Changing an antibody Fv against a guanylate cyclase domain-containing protein

The target is a guanylate cyclase domain-containing protein from the Terrabacteria group.

Target sequence, possibly a single domain of the protein: MQTELPTGTVTFLFTDVEESTRLLAELGTAEYAEALQGHRVVIRAALATHGGSEVDTQGDAFFCAFASARAAVACAETVQSSLAAGPIRVRIGIHTGEALVVDHHYVGID

Starting Fv, numbered sequentially along each chain: VH: DVQLQESGPSLVKPSQTLSLTCSVTGDSPKFNHASWIRKFPGNRLEYMGYVDSSGSTNYNPSLKSRISITRDTSKNQYYLDLNSVTTEDTATYYCANLQRFYWGQGTLVTVSA VL: DIVLTQSPATLSVTPGNSVSLSCRASQSVIAPLHWYQQKSHESPRLLIKFVFLRSSGIPSRFSGSGSGTDFTLSINSVETEDFGMYFCQQGYTATVTFGGGTKLEIK

Backbone model:
């Protein structure tokens, strides 16, 4: 089962792959797809380590939620460290806002 | 096909500098990172360091005073220099791209008087 | 540096039996934990990357598991071509480290 989504004051973490068009051209479709698999394993392991929840994943982008901003920042640092040795790099954005969960989805996010 | 090939002397005397070359062929636009790893007698692997596409390096702290890793992008070659070698530096030396998991064949270097 | 401790150092097995090889890290390596096979006079061959992901061309009898500090390479129904050295490697820190290896040999 999915980890419970936090409510109230929630910190969101977003990722997407930097320069994905260039990487695809450099690596080719098959190798890029394999590199994306590795990057997903990294992000999910970092979420588990720092108590984050995967809200949604669209292609090469992650949308994650944390109960605290400190945990989200620590997760971002772990992701960047873990990916530094590989071909995939990500941009990470962090935002805190008030959120309500209905049927395992956020509504009214800032 | 990407291929990495190590070359250099197979025998080096103590106190000399061990110098090796890694030549990359078959996929030069995509290869932009080179690591050196060595395997000692007894099958222990040791990461030595890398140089990336910007020329930035990272060295194993145990070798930092003796190691230099450089590159020549026009030749698609990477170089290892290890100064002041002793018999403890006898090993098979590999170049590799650990980001994409390509390895060279390895070259045995023996350090003896 | 992150120390990777592999056990057992040597594993004797009759072909057809299944085995598990252990790799323990001195601190969490998150996900960049990879497994290689190395036969005599050959370069390391990547088996498993990022704990779980089988490299292209690797038979399905090889699998990886684990998290945090404890990782396992499993070989279901060992074949004669599987004998050799097995290494784990972490890529979490800038200074990459390797485990001491497990020798898989015929019983």

All structures and binding outcomes here are computer predictions rather than measurements.

Round 1. The changes are H:P29R and H:Y102K (H: and L: mark the binder's heavy and light chains, and target residues have no prefix). Together they likely make the binder neither tighter nor looser than the template, the best design so far, which for now is the starting Fv. In CDR-H1, the proline has no lasting contact with the target, and the arginine only grazes E26. In CDR-H3, the tyrosine brushes E31, while the lysine finds no steady partner. Neither new positive charge forms a salt bridge, which may explain the tie. The template stays.

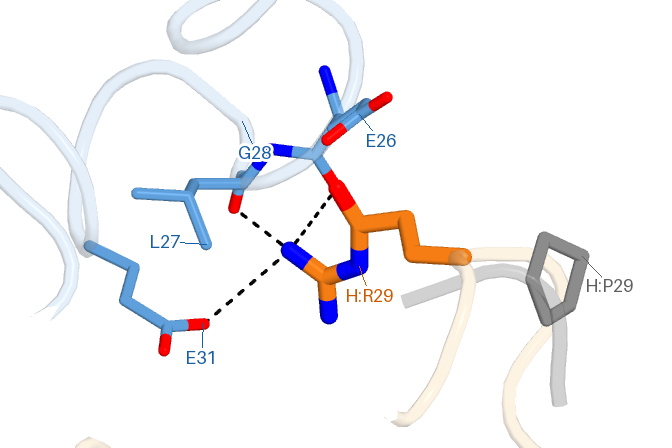
H:P29R is shown near E26, L27, G28 and E31, with the old side chain in gray, the new one in orange and the target's residues in blue. Here and below, any dashes link polar atoms that lie close in one sampled model; the description keeps to bonds found in a majority of the models.

Round 2. Modeling suggests that, with L:Y92F, the binder loses a great deal of affinity for the target. This CDR-L3 tyrosine rests against S81 and S82, and with phenylalanine there the binder can no longer be placed reliably. Only a hydroxyl has been removed, so this polar stretch of helix may prefer a ring with a polar tip, although the tyrosine shows no hydrogen bond that would explain so large a loss. The change is dropped.

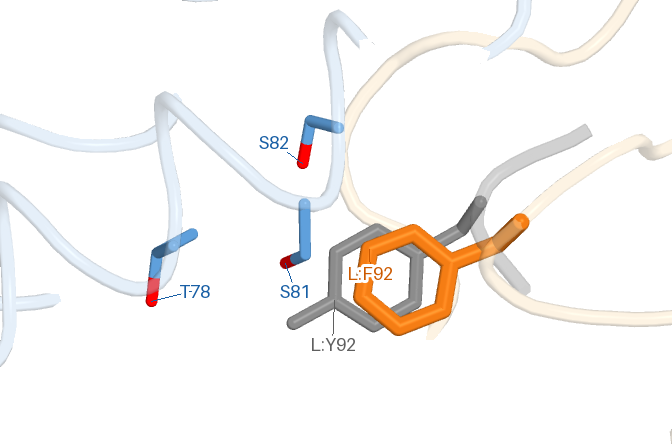
L:Y92F is shown beside target residues T78, S81 and S82.

Round 3. In the modeled complex, the L:L53A variant binds far less favorably than the template. The CDR-L2 leucine lies against Q37 and V41 on a target helix, whereas the alanine variant has no convincing docked position. A methyl group is probably too short to cover the nonpolar side chain of V41. The leucine stays.

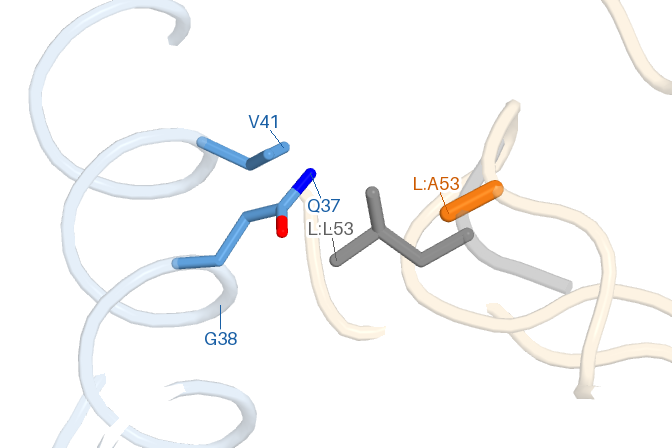
L:L53A is shown with target residues Q37, G38 and V41.

Round 4. L:F50H and L:L53Y together likely make the Fv a much looser binder than the template. The original CDR-L2 residues share one helix face, with L:F50 on G38, V41 and V42 and L:L53 on Q37 and V41. The variant's placement is too uncertain to read contacts from. Histidine may be too polar for the valines, or tyrosine too bulky for the leucine's spot, but the pair cannot tell us which. Neither is kept.

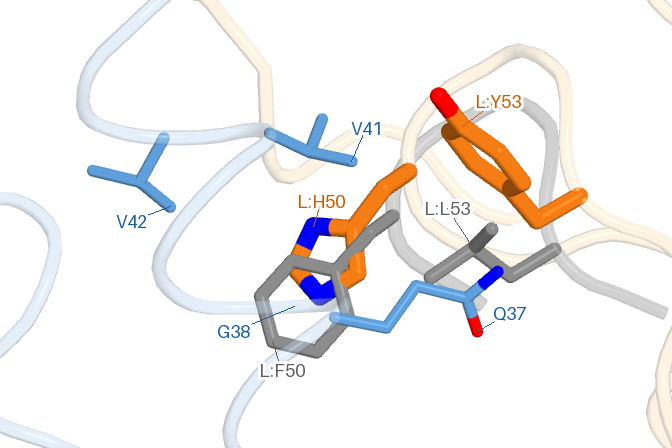
L:F50H and L:L53Y are shown with target residues Q37, G38, V41 and V42.

Round 5. With H:R100L and L:I30S, modeling suggests that the binder gains affinity. In CDR-H3, the arginine sits against L27 and forms a salt bridge with E31. The leucine keeps L27 and adds P87, while H:K30 takes over the bridge to E31. In CDR-L1, the isoleucine's packing against A45 and T78 gives way to light serine contacts with A45, A46, T78 and S82. One plausible reading is that leucine suits its two nonpolar neighbors and E31 still has a partner, though either change could be responsible. Both enter the template.

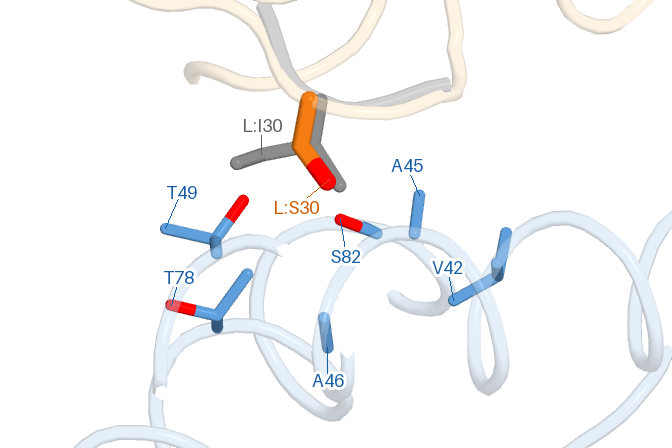
L:I30S is shown among target residues including A45, A46, T78 and S82.

Round 6. The variant carrying L:S30G and L:S56E is predicted to bind less favorably than the template. Glycine gives up the faint contacts that L:S30 makes. In CDR-L2, a serine that just reaches E34 becomes a glutamate, putting two negative charges close together. Repulsion, lost contact or a floppier CDR-L1 could each contribute. Both serines stay.

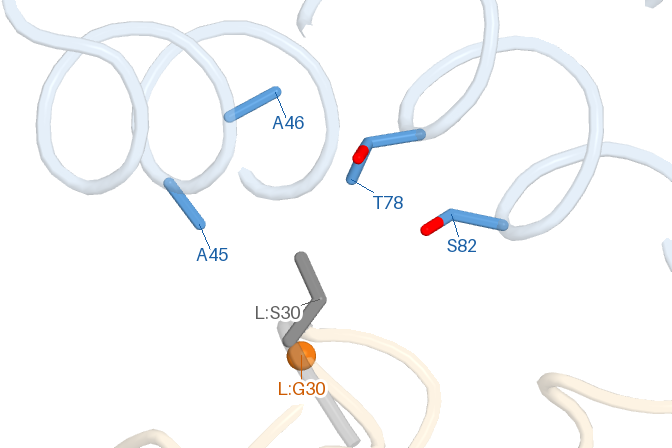
L:S30G is shown near target residues A45, A46, T78 and S82.

Round 7. H:H33R with L:G91S likely makes the Fv a tighter binder than the template. The CDR-H1 histidine has no steady contact, and the arginine that replaces it comes near R89, a like charge that would normally be unwelcome. In CDR-L3, serine skims S81 and A85 just as glycine does. These contacts do not explain the gain. Both changes are carried forward.

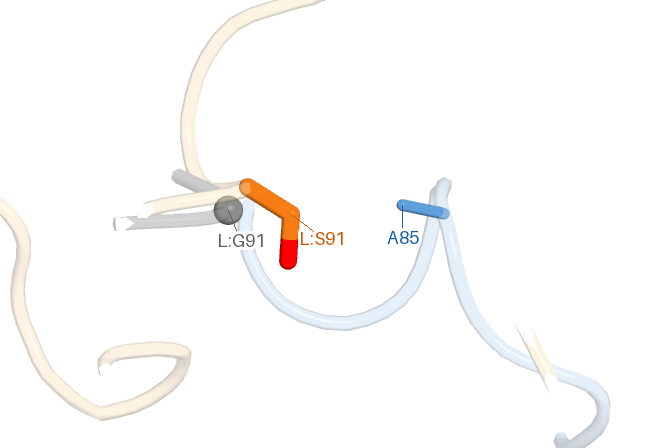
L:G91S is shown next to target residue A85.

Round 8. Modeling suggests that L:F50S costs the binder much of its affinity. The phenylalanine covers G38, V41 and V42, and the serine variant settles into no dependable arrangement on the target. Glycine leaves room on a helix surface, and with valines beside it that space should suit a flat, nonpolar ring. This reading also fits the result with the more polar histidine in round 4. The template keeps L:F50.

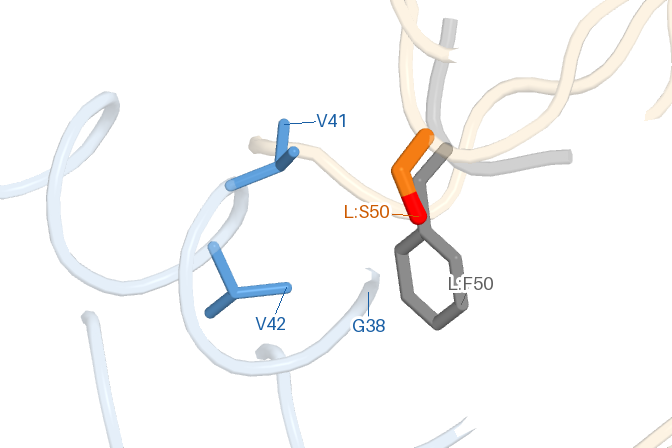
L:F50S is shown against target residues G38, V41 and V42.

Round 9. In the computed complex, the variant with H:R33W and L:Y92N binds far less favorably than the template. Tryptophan removes the like charge near R89 but only brushes A84 and A85. Asparagine trades the tyrosine's packing for a backbone hydrogen bond with S81 and a hydrogen bond to S82. Elsewhere, H:K30 loses both its packing against L27 and its salt bridge with E31, and H:Q99 loses its hydrogen bond to the G86 backbone. The new bonds apparently cannot make up for these losses, and both changes are discarded.

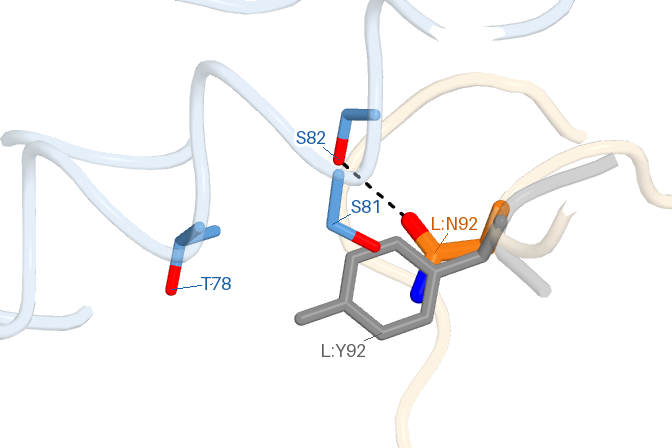
L:Y92N is shown with target residues T78, S81 and S82.

Round 10. H:Q99R and L:P32N likely leave the binder about as tight as the template. In CDR-H3, arginine preserves the glutamine's packing against A85 and G86 and its hydrogen bond to the G86 backbone. It also reaches P87, but brings its charge close to R89. In CDR-L1, asparagine rests on S82 as proline does and adds hydrogen bonds to that residue's side chain and backbone, while neighboring L:A31 loses its hold on V41 and V42. Gains and losses seem to cancel, and the template is unchanged.

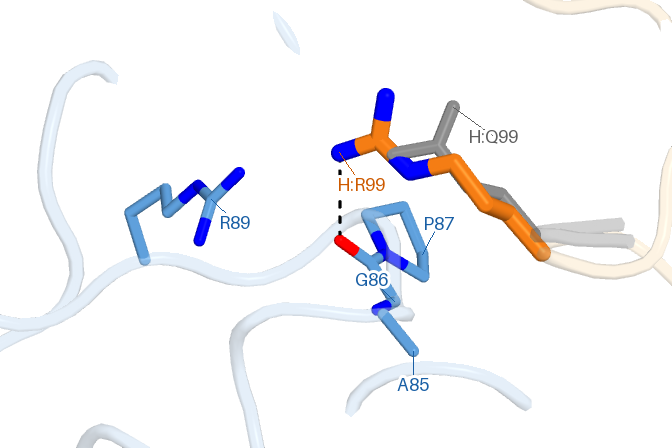
H:Q99R is shown alongside target residues A85, G86, P87 and R89.

Round 11. With L:A31M and L:Y92R, modeling points to a large loss of affinity. In the template, L:A31 fits against V41 and V42, and L:Y92 against S81 and S82. The variant has no trustworthy bound position, so its contacts are unknown. Methionine may crowd a spot sized for alanine, but losing the tyrosine could be enough by itself, as round 2 suggests. Neither change is kept.

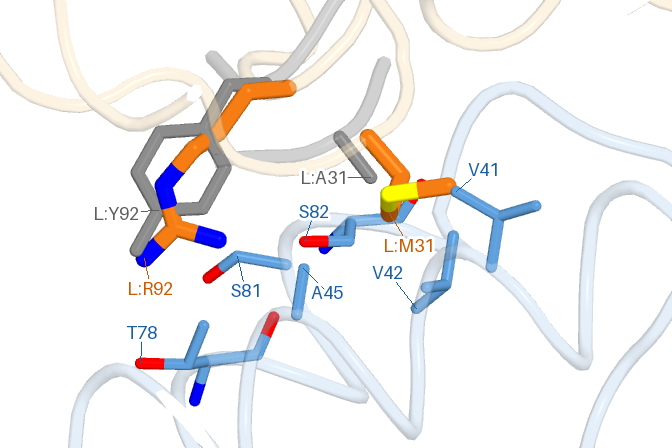
L:A31M and L:Y92R are laid onto the earlier design's pose, near target residues V41, V42, S81 and S82.

Round 12. In the modeled complex, the L:S56R variant binds about as favorably as the template. The serine's glancing contact with E34 becomes a salt bridge. Such a pairing may earn little after the cost of shedding water and ordering a long side chain. Taken with round 6, this suggests that the position tolerates a positive charge and may dislike a negative one. The serine remains.

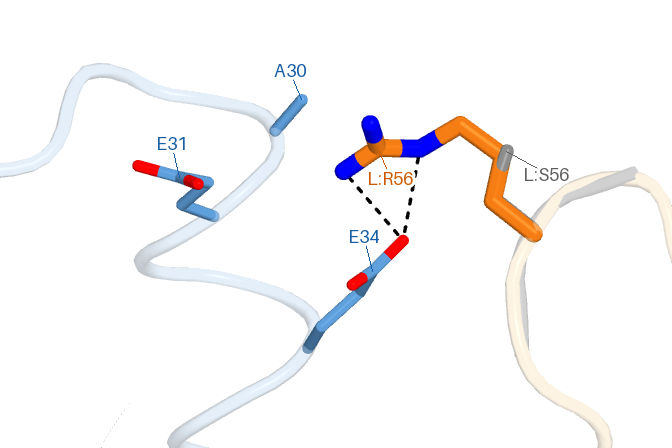
L:S56R is shown near target residues A30, E31 and E34.

Round 13. H:L98F and L:S30A likely make the Fv a far looser binder than the template. In CDR-H3, leucine only grazes A85, while phenylalanine presses against A85 and G86. However, H:Q99 loses its packing against A85 and its bond to the G86 backbone, and H:K30 comes off L27. In CDR-L1, alanine keeps faint contact with T78 and S82 but not A45. The new ring may displace a more useful neighbor, though the missing serine hydroxyl could matter too. The template stands.

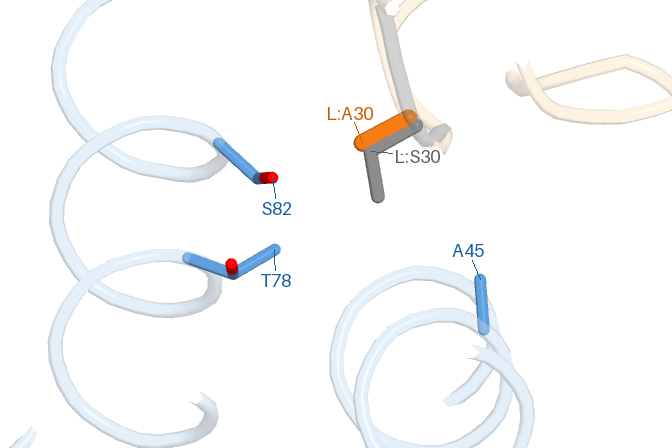
L:S30A is shown with target residues A45, T78 and S82.

Round 14. Modeling suggests that, with H:Y102F and L:L53N, affinity falls sharply. In the current template H:Y102 hydrogen bonds to E31, which phenylalanine, lacking the hydroxyl, merely brushes. Asparagine skims Q37, G38 and V41, replacing the leucine's closer fit on Q37 and V41. The framework residue L:K49 gains packing against E34, but H:K30 loses L27 and its salt bridge with E31. Either change could do harm, and the weaker cover of V41 echoes round 3. Both are dropped.

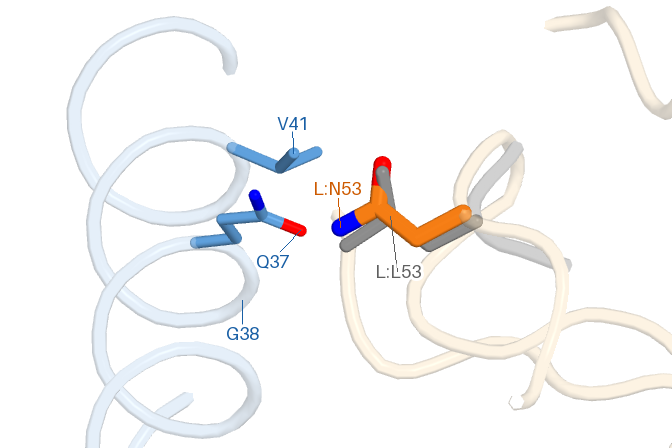
L:L53N is shown beside target residues Q37, G38 and V41.

Round 15. In the computed complex, the H:N32K variant binds more favorably than the template. The CDR-H1 asparagine has no lasting contact, whereas lysine forms a salt bridge with E26, despite also lying near the positive R22. Next door, H:R33 gains a hydrogen bond to the A84 backbone. These two additions probably outweigh the repulsion, and the change joins the template.

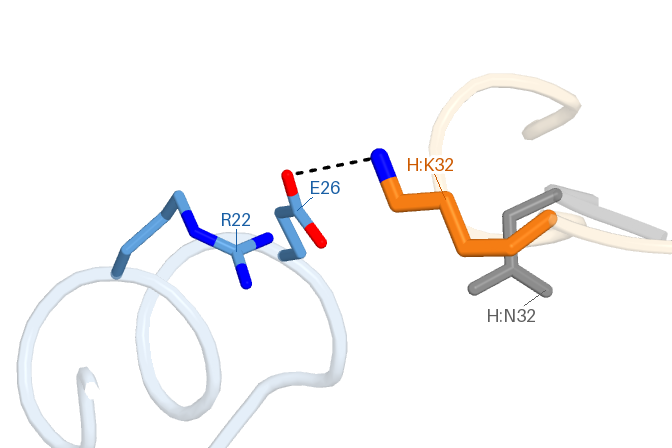
H:N32K is shown with target residues R22 and E26.

The best design overall carries H:N32K, H:H33R, H:R100L, L:I30S and L:G91S. It is predicted to bind far better than the starting Fv, and its interface is modeled with confidence.

Final sequence: VH: DVQLQESGPSLVKPSQTLSLTCSVTGDSPKFKRASWIRKFPGNRLEYMGYVDSSGSTNYNPSLKSRISITRDTSKNQYYLDLNSVTTEDTATYYCANLQLFYWGQGTLVTVSA VL: DIVLTQSPATLSVTPGNSVSLSCRASQSVSAPLHWYQQKSHESPRLLIKFVFLRSSGIPSRFSGSGSGTDFTLSINSVETEDFGMYFCQQSYTATVTFGGGTKLEIK

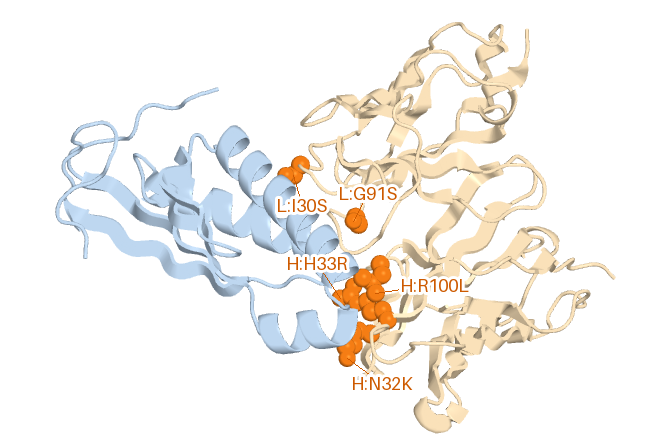
The whole final complex is shown with the target in pale blue, the binder in pale orange and the side chains that differ from the start as orange spheres.

So what does this target want from a binder? The predictions favor nonpolar cover for the helix face at Q37, G38, V41 and V42, supplied by L:F50, L:F52, L:L53 and L:A31. The clearest evidence is for the ring of L:F50 and the leucine of L:L53, since shrinking either alone brings a large predicted loss. Against T78, S81 and S82 they favor the tyrosine of L:Y92, where even phenylalanine falls well short. The nearby serines L:S30 and L:S91 belong to the favored design, though each arrives with a second change.

Along the target's A84 to P87 stretch, the favored design hydrogen bonds to the backbone through H:R33 and H:Q99, and sets the nonpolar H:L100 against L27 and P87. Its lysines meet the target's glutamates: H:K32 pairs with E26, H:K30 with E31 and L:K49 with E34, while H:Y102 adds a hydrogen bond to E31.

The predictions argue against small or polar replacements for L:F50 and L:L53, and against replacing L:Y92. More tentatively, because the evidence comes from paired changes, they disfavor an acid near E34 and extra bulk at H:L98. A new salt bridge or hydrogen bond does not guarantee better predicted binding, so each is best weighed against what its neighbors give up.